Client: This site on the twitching motility protein PilT from Cytophagia mixes oily side chains with charged and polar ones. How does a minibinder cover the first kind without stranding the others away from water?

The target sequence is MLPILVDSSVWIAFINNQESRETTLLTDLLTEENTICTCPLIFQEVLDGIADNRDFERIKKNLETFDLLYAEPFTAAIEAANIYRLLRKNGVPMRKSNDCLIAYYAIFNNAYVLQKDGSFEQIAKYFPLKLL

The starting binder is MTAEELREELLALVRDFFSQFPGLGDGSEEDIEYFADFMFYVIRESDDSEAFKEYAKEFRAALKEFVKQNGLGNVTNFDIAFLLYFLAQIRLRQ

Predicted starting complex, target first:
């Protein structure tokens, strides 16, 4: 099975004990033979919101068990900017250029994205981004 | 691995989980043994991935009820999901 990049929106829902289609699917994926992965920006986005030091260390250690997707940093930044610029040309409002970077990591590594909000769906209309 | 080695690994896994949440109740060694034996049952009774998912859901439900009954408010769905993930990794080595 292709790698599955879990966006911070889904991890944060787990941390906040929210139930949704996405958290249910992630629970199933975690108990199956799958390759769950992450990337540096998702790592930061999840950890940014954790004030308690013990919670921070616990959550960090758990996330560190997953494979970290690789992309050459300058290439990733340029290609993420190209994604953002194409969306803007097509009138798609993008408040978070960070999602374009996450999308590039997924595209370059041929990974599915599991996400709760709709921003990646707009990217997938124009780029070969695979969504769960 | 042998049944004894498996049980010891599962005891260690549950013990580590409980150690991260100091609010667990006075009977924590008995509770550790209960959940480790439940995990052992889950692995032993799971002939395939679908059976494992079904039994793992039972384990998850039992653990969530235990967390609620013992006032362990800082245990989240994230923590429980990772415990199940580690259980799945152990099962895949069997």
């Amino acid at each position: 099975m292709l790698p599955i990049l879990v966006d911070s929106s889904v991890w944060i829902a787990f941390i906040n004990n929210q139930e949704s289609r996405e958290t249910t699917l992630l629970t199933d994926l975690l108990t199956e033979e799958n390759t769950i992965c992450t990337c540096p920006l998702i790592f930061q986005e999840v950890l940014d919101g954790i004030a308690d030091n013990r919670d921070f260390e616990r959550i960090k250690k758990n996330l560190e068990t997953f494979d970290l997707l690789y992309a050459e940093p300058f290439t990733a930044a340029i290609e993420a900017a190209n994604i953002y610029r194409l969306l803007r040309k097509n009138g798609v409002p993008m408040r978070k250029s960070n999602d374009c970077l996450i999308a590039y990591y997924a595209i370059f590594n041929n990974a599915y994205v599991l996400q709760k909000d709709g921003s990646f769906e707009q990217i997938a209309k124009y780029f070969p981004l695979k969504l769960l | 691995m042998t049944a004894e080695e498996l049980r010891e690994e599962l005891l260690a896994l549950v013990r580590d989980f409980f150690s991260q949440f100091p609010g667990l109740g006075d009977g924590s060694e008995e509770d550790i043994e209960y959940f480790a034996d439940f995990m052992f049952y889950v692995i032993r009774e799971s002939d395939d991935s679908e059976a494992f998912k079904e039994y793992a859901k039972e384990f998850r439900a039992a653990l969530k009820e235990f967390v609620k009954q013992n006032g362990l408010g800082n245990v989240t769905n994230f923590d429980i999901a990772f415990l199940l993930y580690f259980l799945a990794q152990i099962r895949l080595r069997q």

Consultant: It starts with its fifth helix against target W11, F14, I15, L30 and F66, near target R58, E32 and E33. All structures and outcomes here are computed, not measured, and may be mistaken. Each mutant edits the best binder so far, the baseline.

Client: Would the binder bind better or worse after K53S, F78E, F86I and L92F?

Consultant: Far worse, by prediction, with no reliable placement. Binder F78 starts among target W11, F14, I15, I59 and L63, where burying a carboxylate is probably costly. Serine also cannot keep binder K53's salt bridge to target E32, so the blame may be shared.

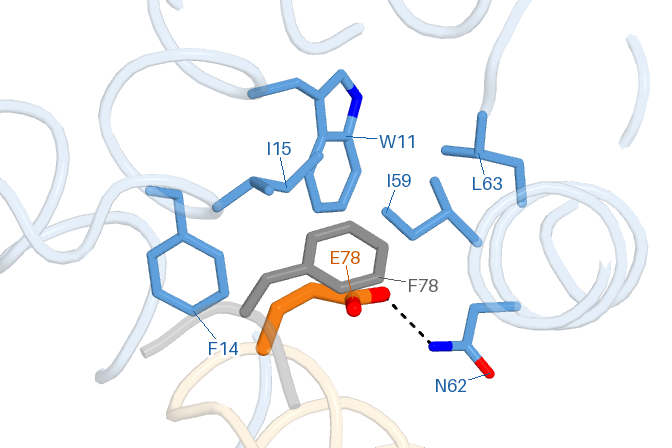
F78E near target W11, F14 and I15, with the old side chain gray, the new one orange and target residues blue. Only one of the repeated predictions is pictured each time, with dashes for its possible hydrogen bonds; a bond that most other predictions lack is treated as absent in the text.

Client: Would the F78Y, F82Y mutant bind weaker than the baseline, or stronger?

Consultant: Much weaker is the expectation, and its position is uncertain. Both original rings touch target W11. Tyrosine keeps the ring but adds a hydroxyl, which may lack room or a hydrogen-bond partner at either position.

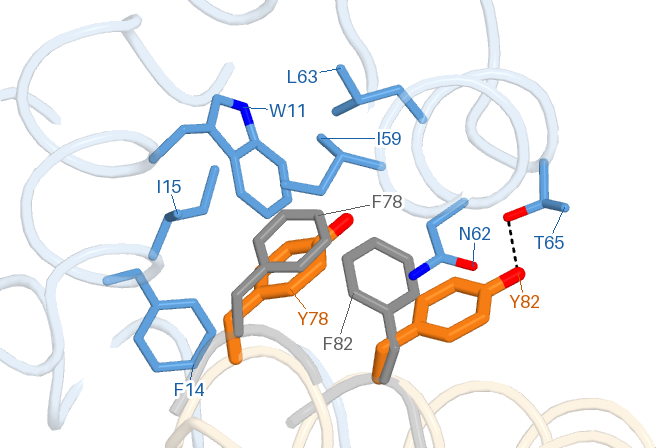
F78Y and F82Y with target W11, F14, N62 and T65.

Client: Would D79S with L84Y help or hurt the interaction?

Consultant: Hurt badly, the prediction says, leaving no dependable arrangement. In the baseline, binder D79 pairs with target R58 and binder L84 rests against target T31. Losing the charge, adding bulk, or both could be responsible.

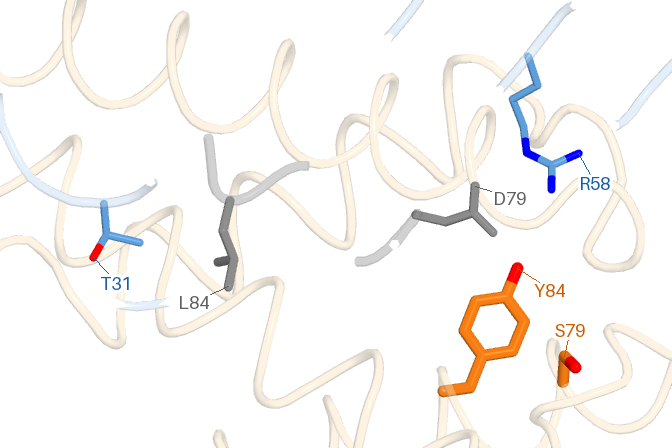
L84Y and D79S, overlaid on the earlier design's pose, with target T31 and R58.

Client: Is binding better or worse after A88L?

Consultant: Better, as modelled, so this becomes the baseline. Alanine in the fifth helix touches only target T31, while leucine also reaches target E32. The longer side chain plausibly fills spare space at this edge.

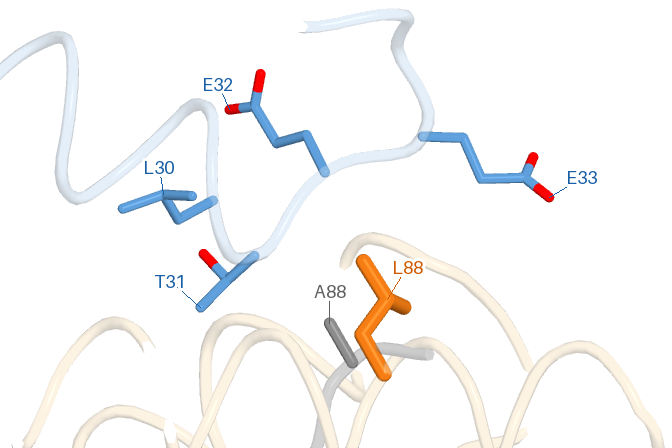
A88L beside target L30, T31, E32 and E33.

Client: Is a mutant with R60K, N77Q, F78L and L84Y weaker or stronger?

Consultant: Much weaker in the prediction, with no trustworthy bound structure. Leucine may fill binder F78's hydrophobic pocket poorly, and glutamine may disturb binder N77's hydrogen bonding to target N17. The four effects can't be separated.

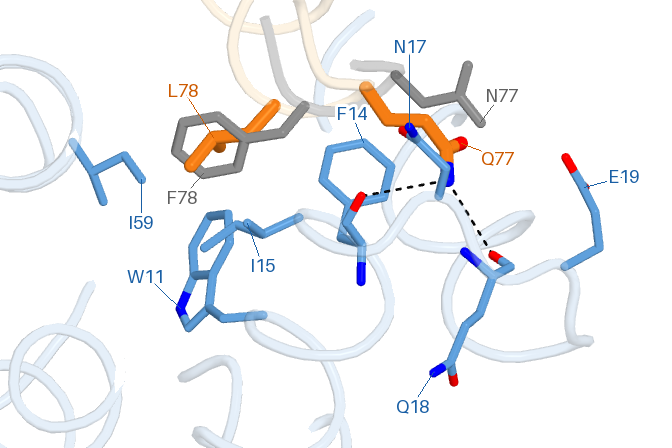
F78L and N77Q with target W11, F14, I15 and N17.

Client: Does V75S help or hurt?

Consultant: It is predicted to hurt. Either residue in this binder loop only grazes target N17, but that residue's hydrogen bond to the binder backbone shifts from N77 to N74. Valine may help hold the loop's shape.

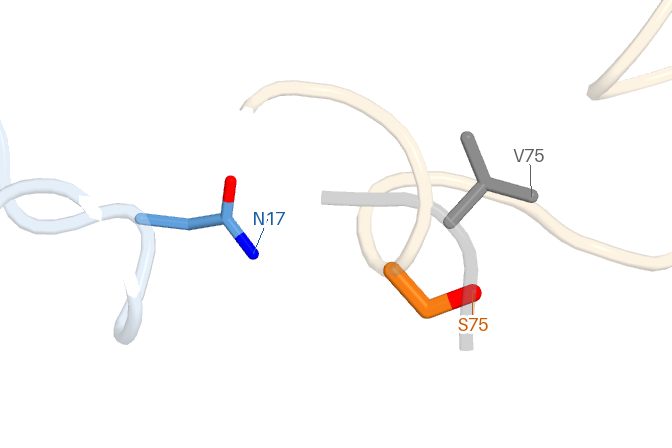
V75S beside target N17.

Client: Would the binder fare better or worse after F78V?

Consultant: Far worse, as computed. Valine keeps target F14 and I15 but no longer reaches target W11, I59 or N62. This lone edit isolates position 78 and suggests that being hydrophobic is not enough: the side chain must also span the pocket.

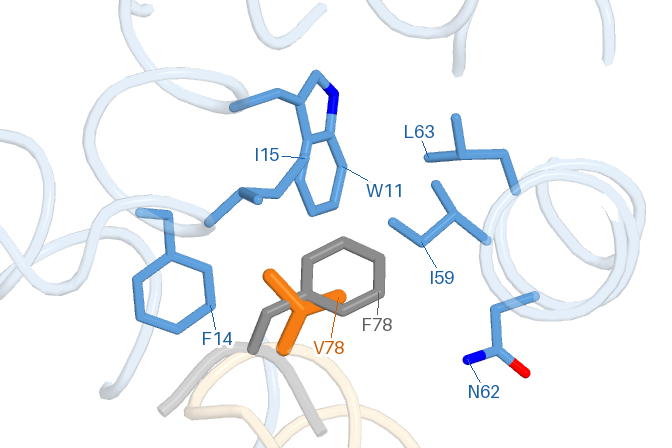
F78V among target W11, F14, I15, I59 and N62.

Client: Would F52L, R60L, N77D and F82H make binding weaker or stronger?

Consultant: Much weaker, the modelling suggests. Binder H82 hydrogen-bonds to target N62 and T65 but loses target W11, while binder residue 52 moves from target T31 to E33. The new bonds may not repay the cost of taking polar groups out of water, though no edit is isolated.

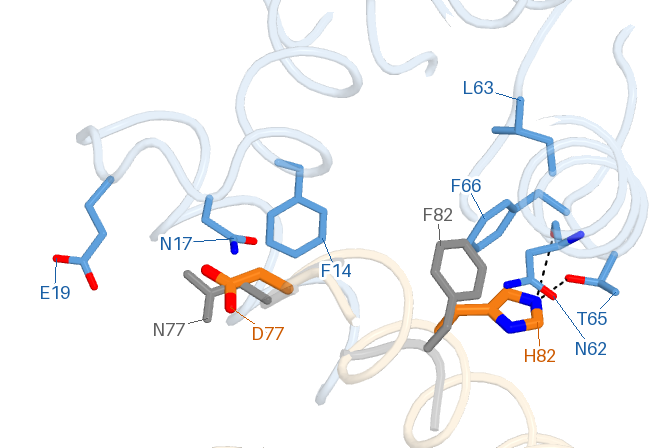
F82H and N77D with target F14, N17, N62 and T65.

Client: Do F21L, F78A, F82H and L88V help or hurt?

Consultant: They hurt predicted binding greatly. Binder A78 retains only target I15, binder L21 lets go of target R58, and binder V88 merely skims the surface. An emptied pocket probably contributes, given F78V.

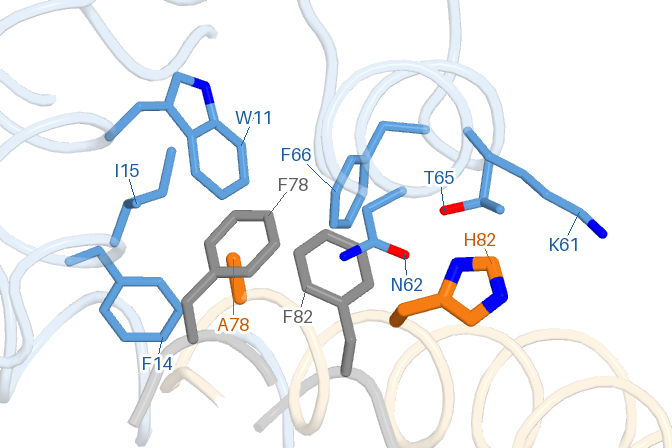
F78A and F82H with target W11, I15, N62 and T65.

Client: Better or worse with R60N and T76H?

Consultant: Worse, by prediction. Binder residue 60 loses its faint contact with target T27 and T31. In the loop, threonine sits against target N17, whereas histidine only brushes it. Either loosening could matter.

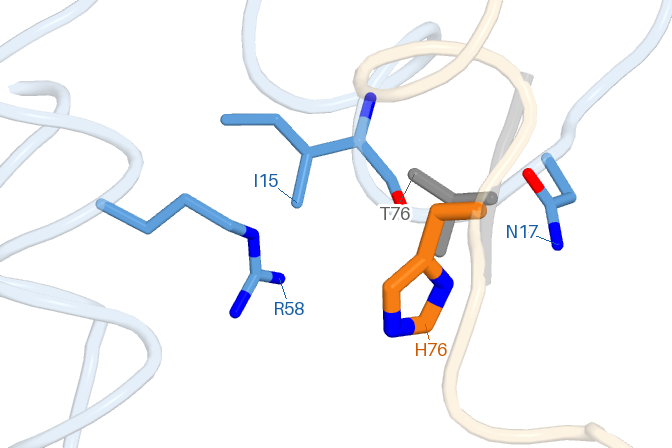
T76H near target I15, N17 and R58.

Client: Would the F78M, D79P mutant bind weaker or stronger?

Consultant: Far weaker is the forecast, and no placement is convincing. Flexible methionine replaces the pocket's flat ring, while proline removes the salt bridge to target R58 and constrains the helix backbone. Both are plausible causes.

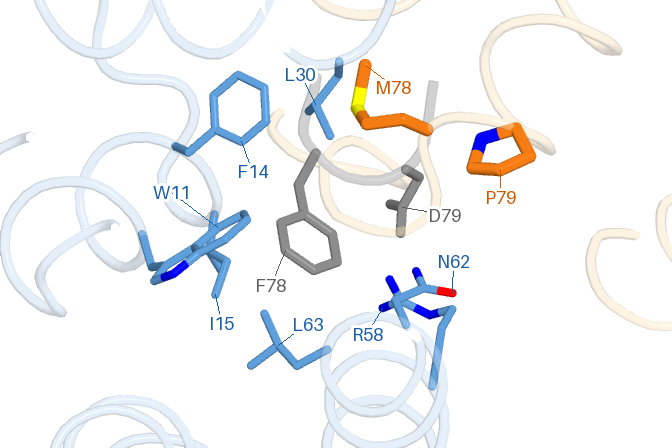
F78M and D79P, overlaid on the earlier design's pose, with target W11, F14 and R58.

Client: Would S19N, T76S, F82V and F86K help or hurt?

Consultant: Help, as modelled, and all four join the baseline. Binder V82 trades target W11 for T65 while keeping target N62 and F66, so a ring is apparently dispensable there. Binder K86 still lies against target T65, binder S76 turns to target I15, and binder N19 has no lasting contact. Binder D79 also gains a hydrogen bond to target N62. The credit belongs to the set.

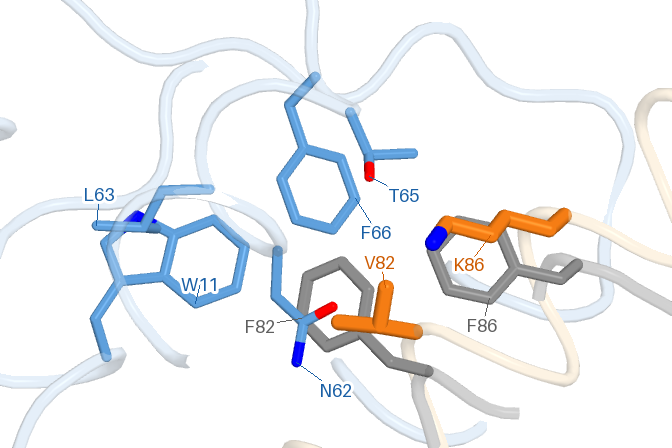
F82V and F86K with target W11, N62, T65 and F66.

Client: Does it bind better or worse after F52E?

Consultant: Worse, the prediction says. Phenylalanine in the fourth helix covers target T31. Glutamate gives that up and brings a negative charge near target E33, which probably repels it.

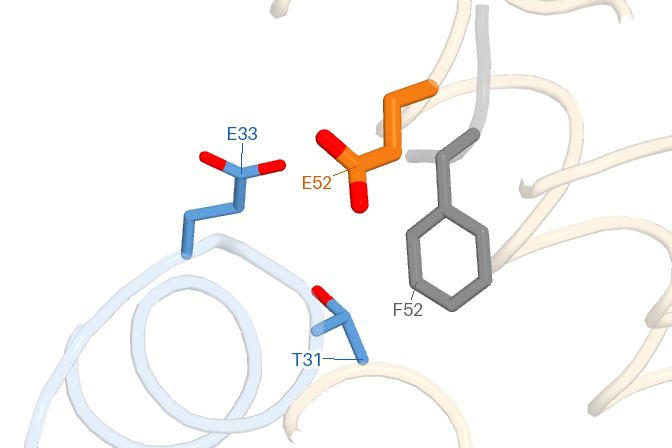
F52E near target T31 and E33.

Client: Is the Y85H mutant weaker than the baseline, or stronger?

Consultant: Probably neither; predicted binding is roughly equal, and tyrosine stays. Histidine loses target I36 and T65 but keeps target L30 and F66, adding a hydrogen bond to the former's backbone. That may offset the smaller footprint.

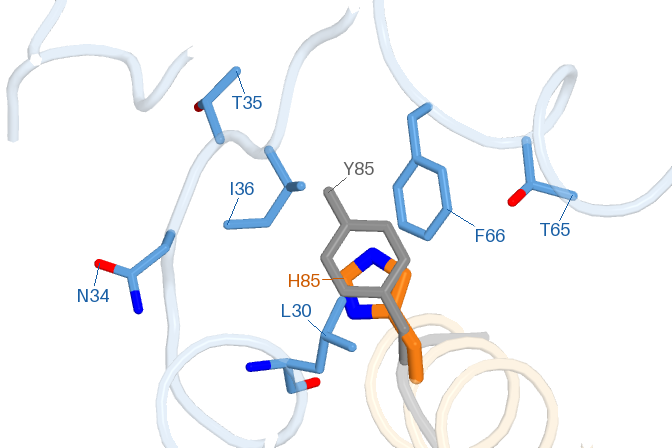
Y85H with target L30, I36, T65 and F66.

Client: Does R60K alone help or hurt?

Consultant: It is expected to hurt. Arginine grazes target T27 and T31, lysine only T27. The charge is unchanged, and such faint contacts don't really explain the loss.

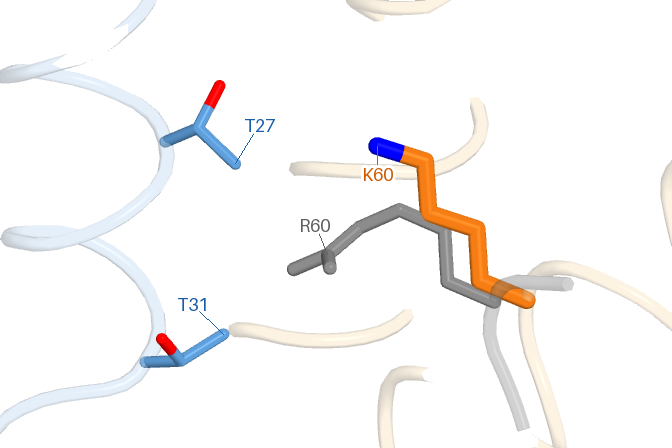
R60K beside target T27 and T31.

Client: Is binding better or worse after P22K, K53F, N77R and Y85H?

Consultant: Worse, as computed. Binder R77 adds hydrogen bonds to target Q18, T23 and T27, but binder F53 forfeits the salt bridge to target E32, and binder K22 hardly reaches target R54. Since Y85H alone is about neutral, the other edits or their combination are likelier causes.

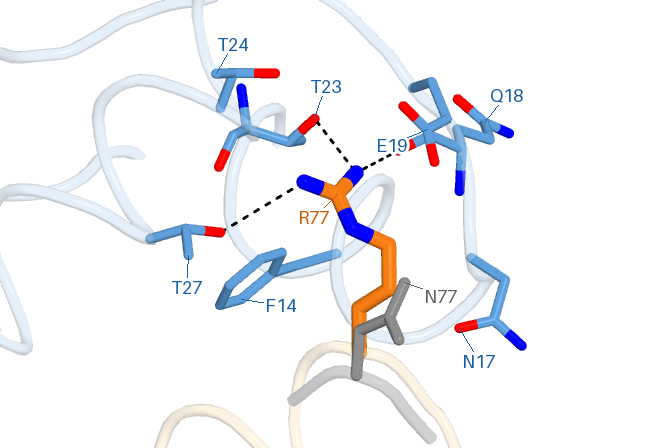
N77R with target N17, Q18, T23 and T27.

Client: Would N74H with Y85E bind weaker or stronger?

Consultant: Much weaker, by prediction. Binder E85 keeps only target L30, losing target I36, T65 and F66, while binder residue 74 stays marginal beside target R58. A carboxylate replacing a ring on this largely oily patch is the likelier problem.

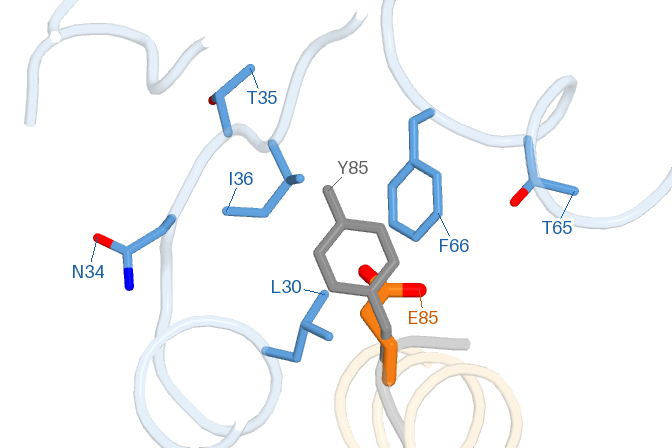
Y85E with target L30, I36, T65 and F66.

Client: Would P22L and K86E help or hurt?

Consultant: Hurt, the modelling suggests. Leucine loses proline's contact with target R54. Glutamate still touches target T65, though the charge reversal could also cost something; the pair leaves that unresolved.

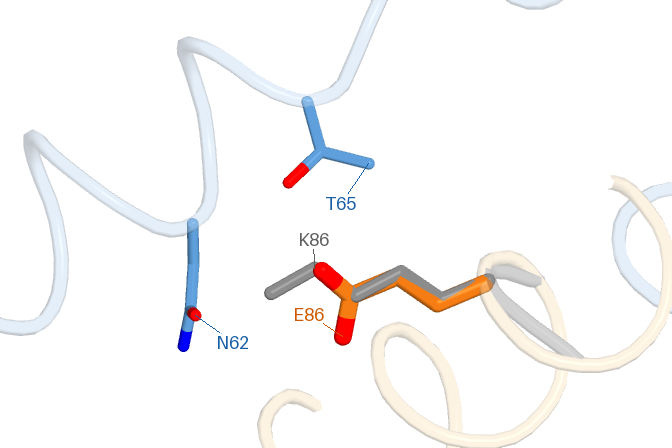
K86E beside target N62 and T65.

Client: Would the binder bind better or worse after F59Y and A81G?

Consultant: Better, as predicted, and both are kept. Binder residue 59 has no stable target contact either way, and glycine gives up alanine's contact with target F14, just brushing target L30. Elsewhere, binder Q20 gains a hydrogen bond to target N62 and binder A56 meets target T31. The helices may settle differently, but the edited residues' own contacts don't explain the gain.

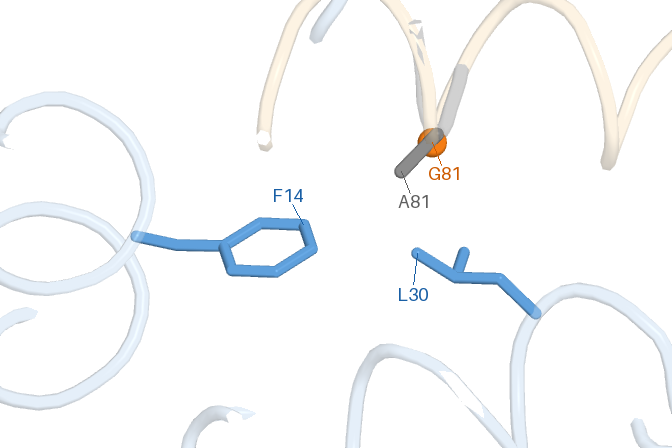
A81G near target F14 and L30.

Client: Which design comes out best overall?

Consultant: That one, carrying S19N, F59Y, T76S, A81G, F82V, F86K and A88L. It is predicted to bind far better than the start, with a confidently modelled interface.

Its sequence is MTAEELREELLALVRDFFNQFPGLGDGSEEDIEYFADFMFYVIRESDDSEAFKEYAKEYRAALKEFVKQNGLGNVSNFDIGVLLYKLLQIRLRQ

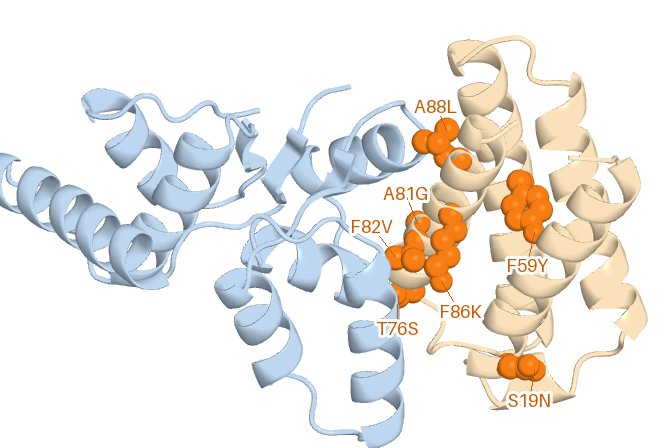
The whole final complex, target pale blue and binder pale orange, with side chains that differ from the start as orange spheres.

Client: So what does this target want from a binder?

Consultant: The predictions favor a helix anchored by phenylalanine at binder position 78, filling the pocket around target W11, F14, I15 and I59. They favor a ring at binder 85, tyrosine or histidine, against target L30 and F66. Around target T31, they prefer leucine to alanine at binder 88, and phenylalanine to glutamate at binder 52. Binder positions 81 and 82 can be small, at least alongside their companion edits.

At the rim, the favored design pairs binder D79 with target R58 and binder K53 with target E32, hydrogen-bonds binder N77 to target N17, and retains binder R60 and V75. The predictions argue against shrinking the anchor, placing acids on the oily patches or beside target E33, and assuming that extra hydrogen bonds will make up for lost packing.